# A nanobody on the helix and strand of FlbD

How does a binder grip a surface that is part grease and part charge? On the flagellar protein FlbD from Bacillota, the site in question pairs a helix rich in nonpolar side chains with a strand where isoleucines lie between glutamates. A partner must cover hydrocarbon while leaving acids and backbone groups access to water or hydrogen bonds.

The target sequence is: MITVHRLNGEEFLINPHLIEIIEAAPDTTISLVTGRKLIVKTPVPDIIAQIIEYRRLIGNRNFSEYEGTNKV

The starting nanobody is: QVQLVESGGGSVQAGGSLRLSCAASGNISILLVLGWFRQGPGKEREGVASIIRELDYEYYTDSVKGRFTISQDNAKNTIYLQMNSLKPEDTAMYFCAGAKKFYIDMMRPEHWDYWGRGTQVTVSS

Folding the sequences together gives this model.
Amino acid sequence: MITVHRLNGEEFLINPHLIEIIEAAPDTTISLVTGRKLIVKTPVPDIIAQIIEYRRLIGNRNFSEYEGTNKV
Amino acid sequence: QVQLVESGGGSVQAGGSLRLSCAASGNISILLVLGWFRQGPGKEREGVASIIRELDYEYYTDSVKGRFTISQDNAKNTIYLQMNSLKPEDTAMYFCAGAKKFYIDMMRPEHWDYWGRGTQVTVSS
Repeated sequence: MITVHRLNGEEFLINPHLIEIIEAAPDTTISLVTGRKLIVKTPVPDIIAQIIEYRRLIGNRNFSEYEGTNKV
Repeated sequence: QVQLVESGGGSVQAGGSLRLSCAASGNISILLVLGWFRQGPGKEREGVASIIRELDYEYYTDSVKGRFTISQDNAKNTIYLQMNSLKPEDTAMYFCAGAKKFYIDMMRPEHWDYWGRGTQVTVSS
């Protein structure tokens, strides 16, 4: 799970498997594969770092497609 | 506006090494990711390596893992591709690229916003 903060500072969690695109414009915008967009104040590099760490911790046991292909 | 200029291409025999450089200039603060693509004769452009600028985090395509190393020098706004143990199949035009957005699949050329003109690498057997 990825930890982010709403613009009001409220913490919430995102399932990293739902994330498709992350950008700053100017607030951090997370585009989900469902078509939903989330606006958060968490900086883009922090979110990417959490995704990278999440992928490392899982060790590809349940995401073999993800390991070899960088699929969404 | 962002400009990317590659250098360091050339001809080398199999087993040899080359180091490519890509200097970025202009409004480079908007770039999240820098990377290298290549296009061989009669082939589609493919991702080689990428680096997430603020994290110094590197990705590689499987065919170059262990042989190629991407790096960056933030003071010079330059990325490098150290290519070791070169093979004839590495022969291609190598392109530097930059992206404003992070996509989970960064190895697709359509996800990149800025491109250099390319530098030729030729590996003879």

Numbering runs sequentially along each chain, not by an antibody scheme, and every mutation is in the binder. All structures and binding changes here are computational predictions, not measurements. Each mutant is built on and compared with the working design, the best one so far.

## The helix face

What happens with phenylalanine in place of Leu32, which rests on target Val44, and valine in place of Leu55, which covers target Pro45, Ile48 and Ala49? The mutant ranks far lower, with no reliable pose. Both replacements are nonpolar, so shape may matter as much as greasiness.

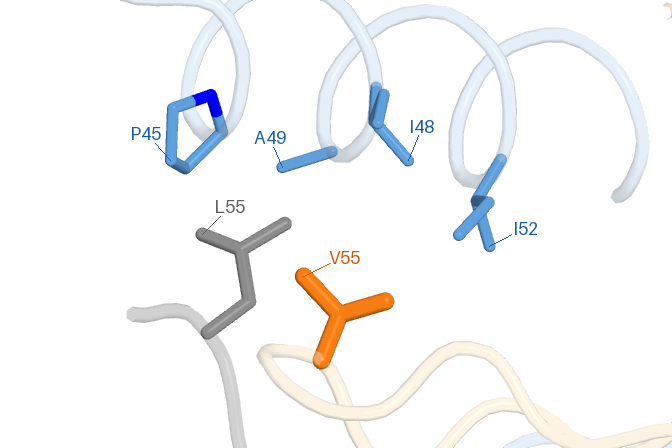
Valine in place of Leu55 near target Pro45, Ile48, Ala49 and Ile52, with the old side chain gray, the new one orange and the target blue. Dashes in these pictures mark polar contacts in a single prediction; only those that persist from model to model count as bonds in the text.

What about arginine in place of Leu32, threonine in place of Tyr57 and lysine in place of Tyr103, where the originals touch target Val44, Ile52 and Ile21, respectively? Computed binding drops sharply, and no convincing complex forms. Charged or small polar groups probably make poor covers for three hydrocarbon side chains.

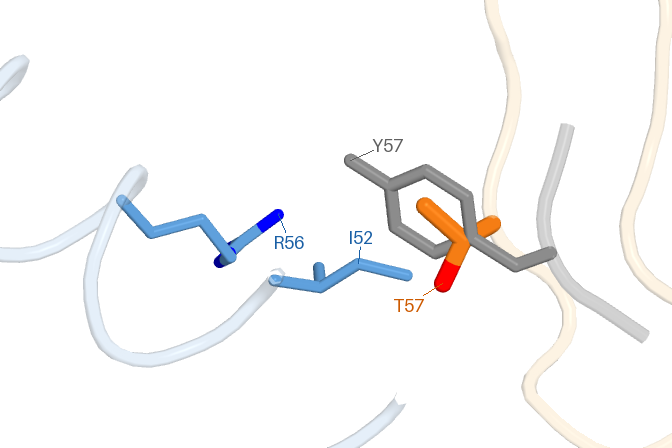
Threonine in place of Tyr57, with target Ile52 and Arg56.

Phe102, in the CDR3 loop, lies against target Ile22 and Ile48 and makes a backbone hydrogen bond with Ile22. What comes of tyrosine in place of both Phe102 and the helix-covering Leu55? This mutant scores far below the working design, and its placement is uncertain. Extra bulk or a buried hydroxyl could be responsible, at either position.

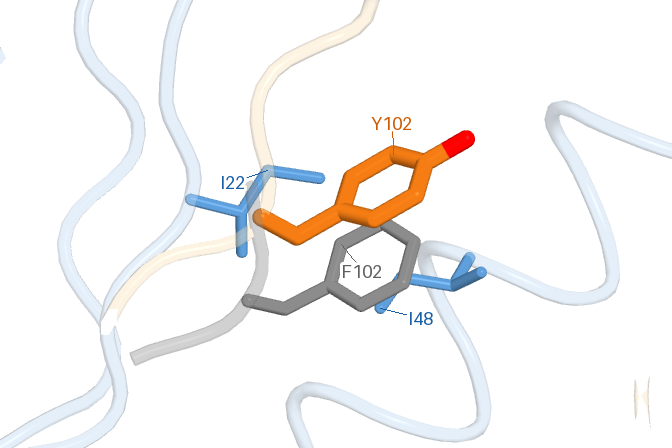
Tyrosine in place of Phe102, with target Ile22 and Ile48.

## The strand edge and its surroundings

Phe102 and Tyr103 meet target Ile22 and Ile21, while Ile104 touches target Glu20 and Tyr66 and bonds to the Glu20 backbone. How does the loop fare with isoleucine in place of Phe102, tryptophan in place of Tyr103 and asparagine in place of Ile104?

It ranks about the same, and the starting design stays. Both backbone bonds survive a shift in pose. Ile102 touches target Ile48 and Val72, Trp103 spans Glu20 and Ile21, and binder Tyr59 reaches target Thr69 and Asn70, but binder Leu32 leaves Val44. Gains and losses may cancel.

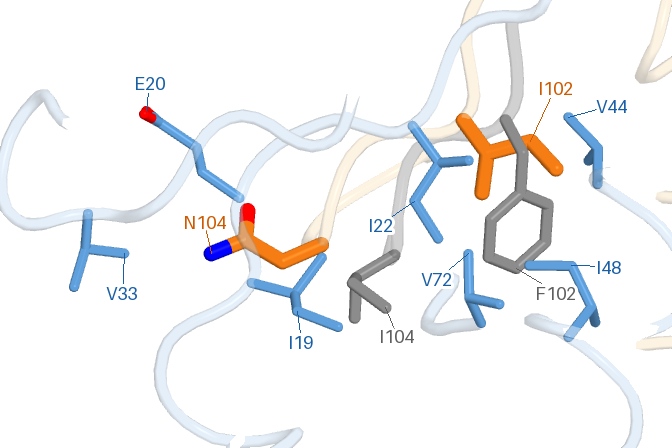
Asparagine in place of Ile104 and isoleucine in place of Phe102, with target Glu20, Ile22 and Ile48.

What does histidine do in place of both Tyr57, on target Ile52, and Tyr103, on target Ile21? The mutant ranks higher and becomes the working design. His57 keeps the Ile52 contact, while His103 lies against Glu20 and Ile21 and hydrogen-bonds to Glu20. A small polar ring plausibly suits this mix of acid and hydrocarbon, though the two mutations share the credit.

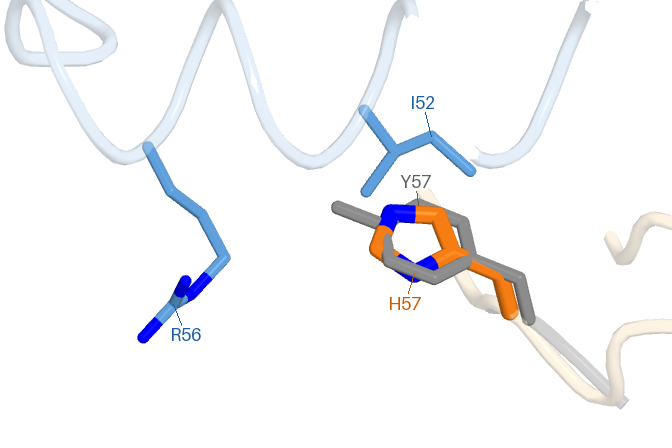
Histidine in place of Tyr57, with target Ile52 and Arg56.

Binder Leu32 now touches target Val44 and Ile48, and binder Ile52 grazes target Ile48 and Ile52. What follows from glycine in place of Leu32 and arginine in place of the binder's Ile52? Predicted binding is much weaker, with no dependable pose. Glycine removes a nonpolar side chain and arginine brings charge to the same oily patch, so either could hurt.

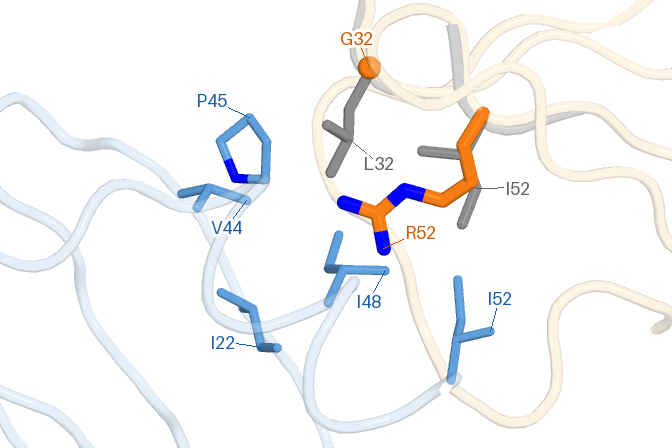
Arginine in place of binder Ile52 and glycine in place of Leu32, with target Val44, Ile48 and Ile52.

And tryptophan in place of Tyr59, which only brushes target Ile52 and Arg55, with tyrosine in place of Phe102, on target Ile22 and Ile48? The ranking holds about level, so neither is kept. The pose shifts, Trp59 finds no lasting contact, and Tyr102 retains phenylalanine's packing and backbone bond. Tyrosine can evidently fit here, which casts suspicion on position 55 in the earlier double-tyrosine mutant.

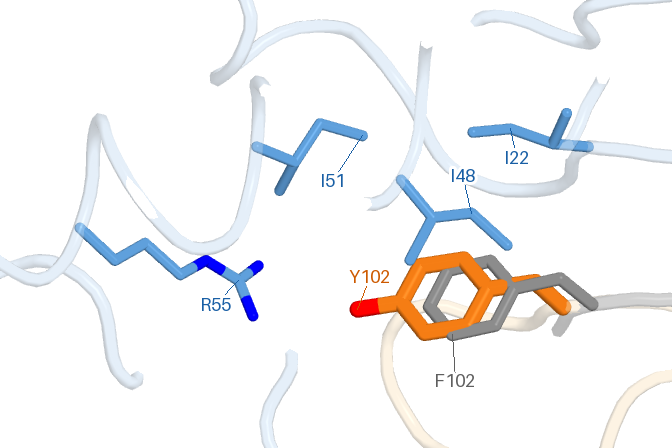
Tyrosine in place of Phe102, with target Ile22, Ile48, Ile51 and Arg55.

Leu55 and Phe102 both lean on target Ile48. What is the effect of threonine in place of Leu55 and aspartate in place of Phe102? The mutant ranks far worse and cannot be placed with confidence. Both side chains are shorter and more polar, and burying a carboxylate among isoleucines is likely to be costly.

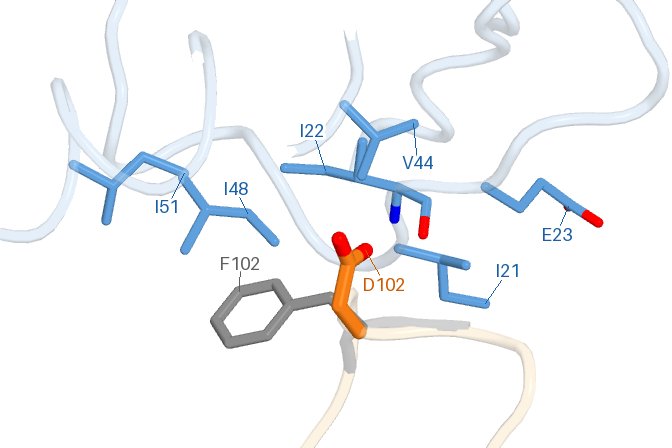
Aspartate in place of Phe102, with target Ile22, Val44, Ile48 and Ile51.

Suppose glutamine goes in place of Phe102, on target Ile22 and Ile48, and phenylalanine in place of Ile104, on target Glu20: what then? Computed binding falls steeply, leaving no trustworthy pose. The amide may be a poor match for the isoleucines, or the rigid ring may not fit at 104.

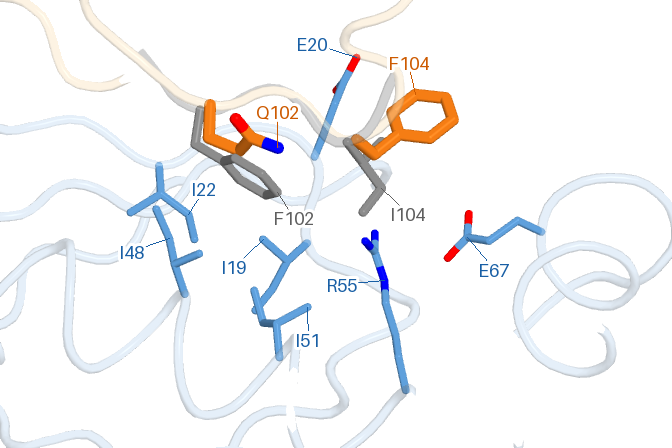
Phenylalanine in place of Ile104 and glutamine in place of Phe102, with target Glu20, Ile22 and Ile48.

How about methionine in place of His57, on target Ile52, and valine in place of Phe102, between target Ile22 and Ile48? This pair scores far below the working design, without a well-defined complex. Valine may be too short to bridge strand and helix, although methionine could also contribute.

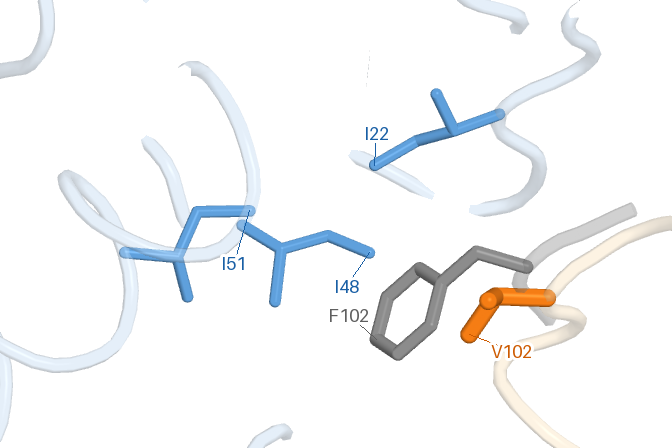
Valine in place of Phe102, with target Ile22, Ile48 and Ile51.

## Around Pro45 and along the helix

Binder Glu54 sits on target Pro45, and Leu55 on target Ile48 and Ala49. What do aspartate in place of Glu54 and phenylalanine in place of Leu55 bring? The mutant is predicted to bind much more weakly, and its orientation is unresolved. Aspartate offers the proline less hydrocarbon, and a flat ring may not seat as leucine does.

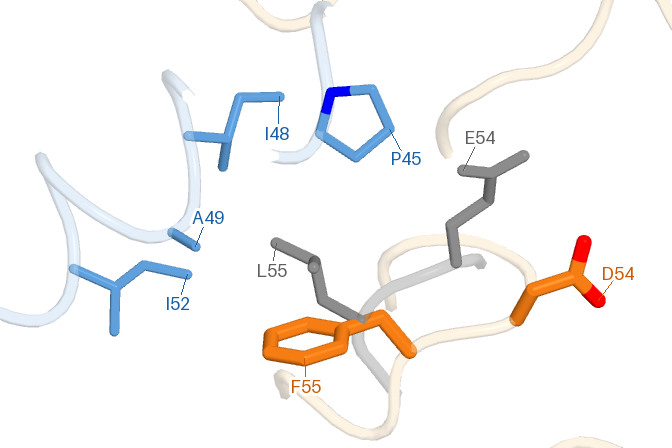
Phenylalanine in place of Leu55 and aspartate in place of Glu54, with target Pro45, Ile48 and Ala49.

Now take the residues covering target Val44, Pro45, Ile48 and Ala49 together. What if lysine stands in place of Leu32, threonine in place of Glu54 and arginine in place of Leu55? The design ranks far lower, with no credible docking. Two charges on a nonpolar face probably lose water and gain little in return.

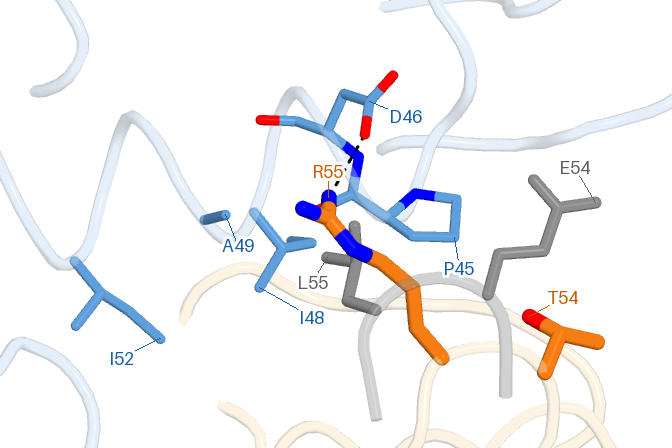
Arginine in place of Leu55 and threonine in place of Glu54, with target Pro45, Asp46, Ile48 and Ala49.

What about phenylalanine in place of Glu54, over target Pro45, with valine in place of Leu55, over target Ile48 and Ala49? Computed binding goes far down, and no pose is secure. Aromatic rings often stack well on proline, but any such benefit may be outweighed by valine's shorter reach.

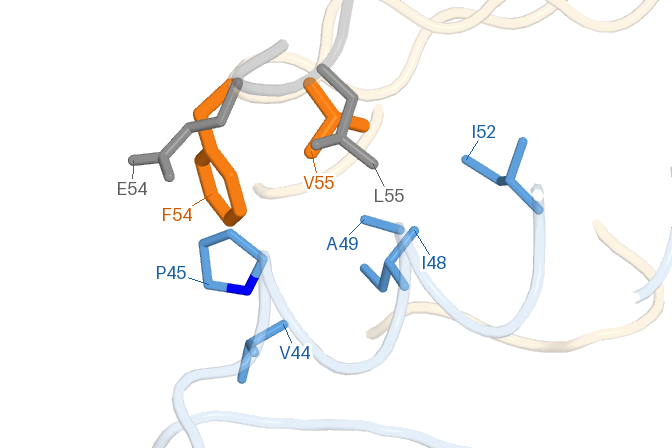
Valine in place of Leu55 and phenylalanine in place of Glu54, with target Pro45, Ile48 and Ala49.

Tyr59 barely reaches target Ile52 and Arg55, while Ile104 holds target Glu20 through packing and a backbone bond. Where do histidine in place of Tyr59 and methionine in place of Ile104 lead?

The mutant scores above the working design and replaces it. The pose shifts, and His59 makes no persistent contact. Met104 keeps the backbone bond and lies against target Ile19, Glu20, Ile51 and Arg55. Its long, flexible chain seems to reach from strand to helix, making it the likelier contributor, though it is not tested alone.

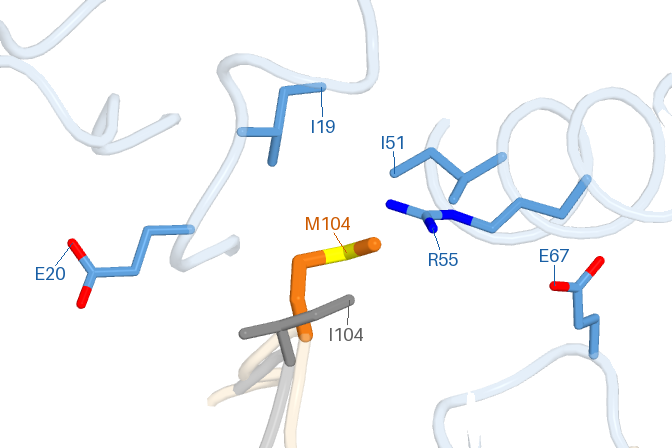
Methionine in place of Ile104, with target Ile19, Glu20, Ile51 and Arg55.

Next come methionine in place of Leu34, glutamine in place of Glu54 and proline in place of Glu58. Of the originals, only Glu54 steadily touches the target, at Pro45, so what changes? Computed binding goes up, and all three mutations are carried forward. Gln54 still rests on Pro45 and the other two stay out of contact, so contacts do not explain the gain. Shedding negative charge or stiffening the CDR2 loop might help.

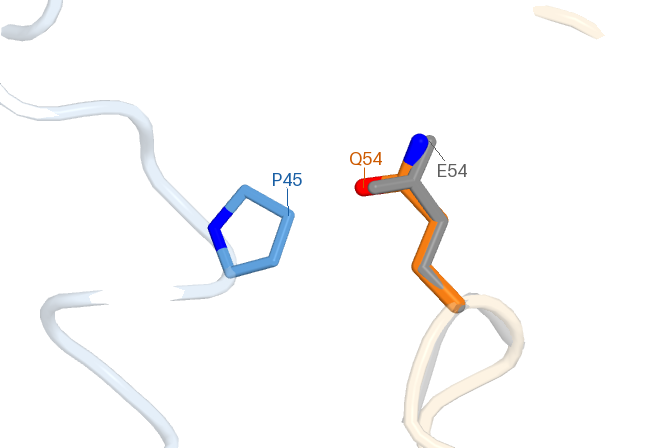
Glutamine in place of Glu54, with target Pro45.

Binder Ile52 now packs against target Ile48, while binder Met106 has no regular partner. What of valine in place of that Ile52 and asparagine in place of Met106? Predicted binding is essentially unchanged, and the working design stands. Val52 still reaches Ile48 and Asn106 stays clear, suggesting that a slightly smaller nonpolar residue suffices at 52.

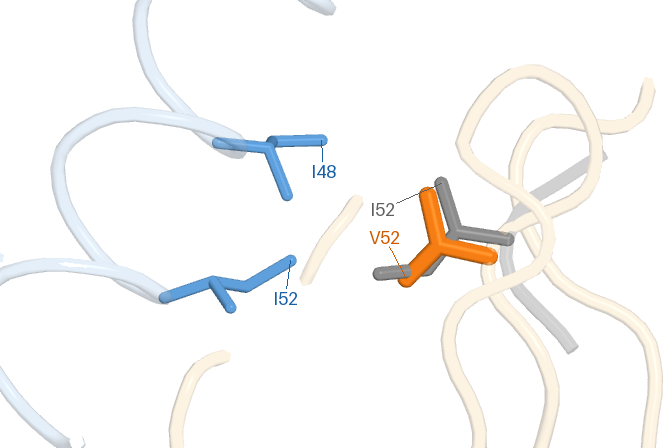
Valine in place of binder Ile52, with target Ile48 and Ile52.

## Helix and strand together

Leu55 covers target Ile48 and Ala49, His57 target Ile52, and His103 target Glu20 and Ile21. How do isoleucine in place of Leu55, methionine in place of His57 and arginine in place of His103 fare?

The mutant ranks far worse. Ile55 trades Ile48 for Pro45, Met57 keeps Ile52, and Arg103 holds only Ile21. Binder Met104 gains packing on target Arg55 but loses Ile19 and Glu20, including the backbone bond. Loosening of the strand pairing is a plausible cause.

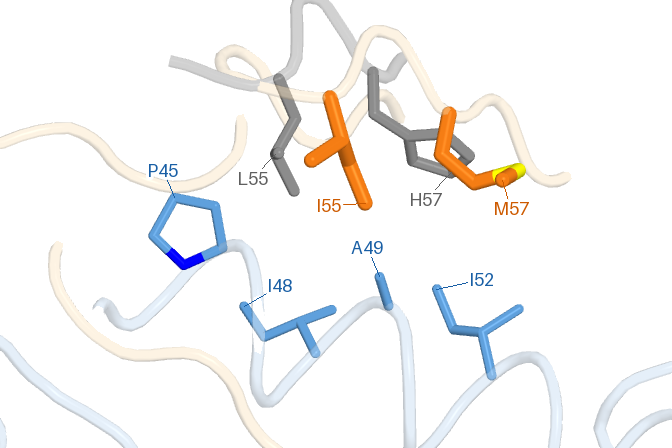
Isoleucine in place of Leu55 and methionine in place of His57, with target Pro45, Ile48, Ala49 and Ile52.

What happens with tyrosine in place of Leu32, on target Val44, and lysine in place of His103, on target Glu20 and Ile21? The design scores far below the working one, and its position is in doubt. Tyrosine may crowd the helix, and lysine, despite the nearby acid, lacks a ring to lay on Ile21.

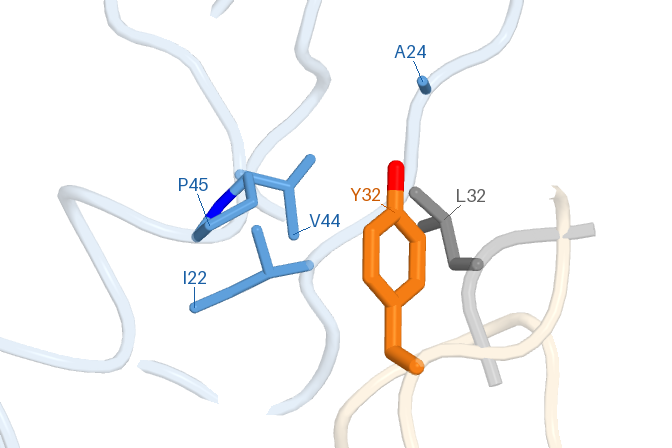
Tyrosine in place of Leu32, with target Ile22, Ala24, Val44 and Pro45.

And tyrosine in place of Leu55 with valine in place of Phe102, the two residues that flank target Ile48? The mutant is predicted to bind far more weakly. Tyr55 spreads over target Pro45, Ile48, Ala49 and Ile52, while Val102 keeps its backbone bond but stops packing on Ile22. Binder Met104 picks up Ile22 and loses a backbone hydrogen bond to target Arg55. Broader contact apparently need not mean better fit.

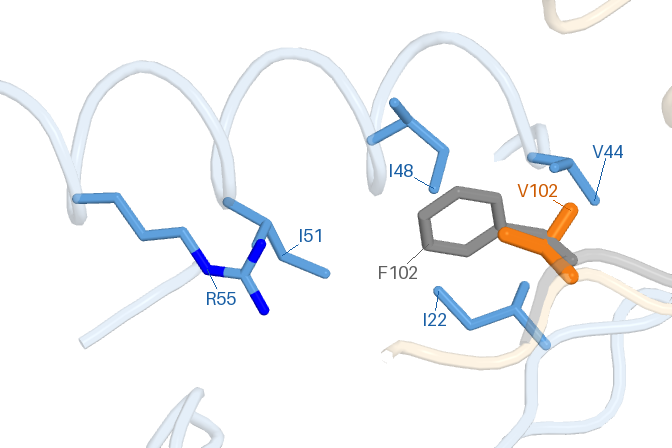
Valine in place of Phe102, with target Ile22, Val44, Ile48, Ile51 and Arg55.

## What FlbD asks of a binder

The best design carries Met34, Gln54, His57, Pro58, His59, His103 and Met104. It ranks far above the start, and its predicted interface is moderately confident.

Its sequence is: QVQLVESGGGSVQAGGSLRLSCAASGNISILLVMGWFRQGPGKEREGVASIIRQLDHPHYTDSVKGRFTISQDNAKNTIYLQMNSLKPEDTAMYFCAGAKKFHMDMMRPEHWDYWGRGTQVTVSS

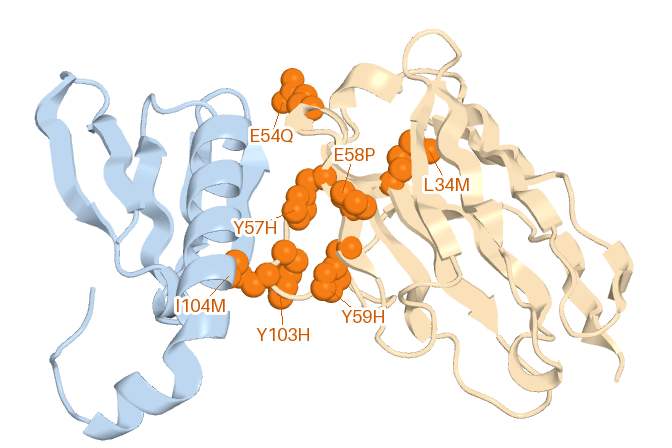
The final complex, with the target pale blue, the binder pale orange and side chains that differ from the start as orange spheres.

Along the strand, the predictions favor backbone hydrogen bonds from binder positions 102 and 104 to target Ile22 and Glu20, beside a salt bridge from binder Lys101 to target Glu23. Position 102 suits a sizable hydrophobic residue such as phenylalanine, 103 a ring such as histidine, and 104 a flexible methionine reaching target Ile19 and Ile51.

On the helix, they favor binder Leu32 on target Val44, with Leu55 and a nonpolar residue at 52 on target Ile48. Binder Gln54 covers target Pro45, and His57 covers target Ile52.

Every mutant that replaces either leucine ranks far lower, as does every one with valine, aspartate or glutamine at 102, or lysine or arginine at 103. None of these changes is made alone, so individual blame is uncertain, but the predictions favor avoiding them and keeping charge off the nonpolar face.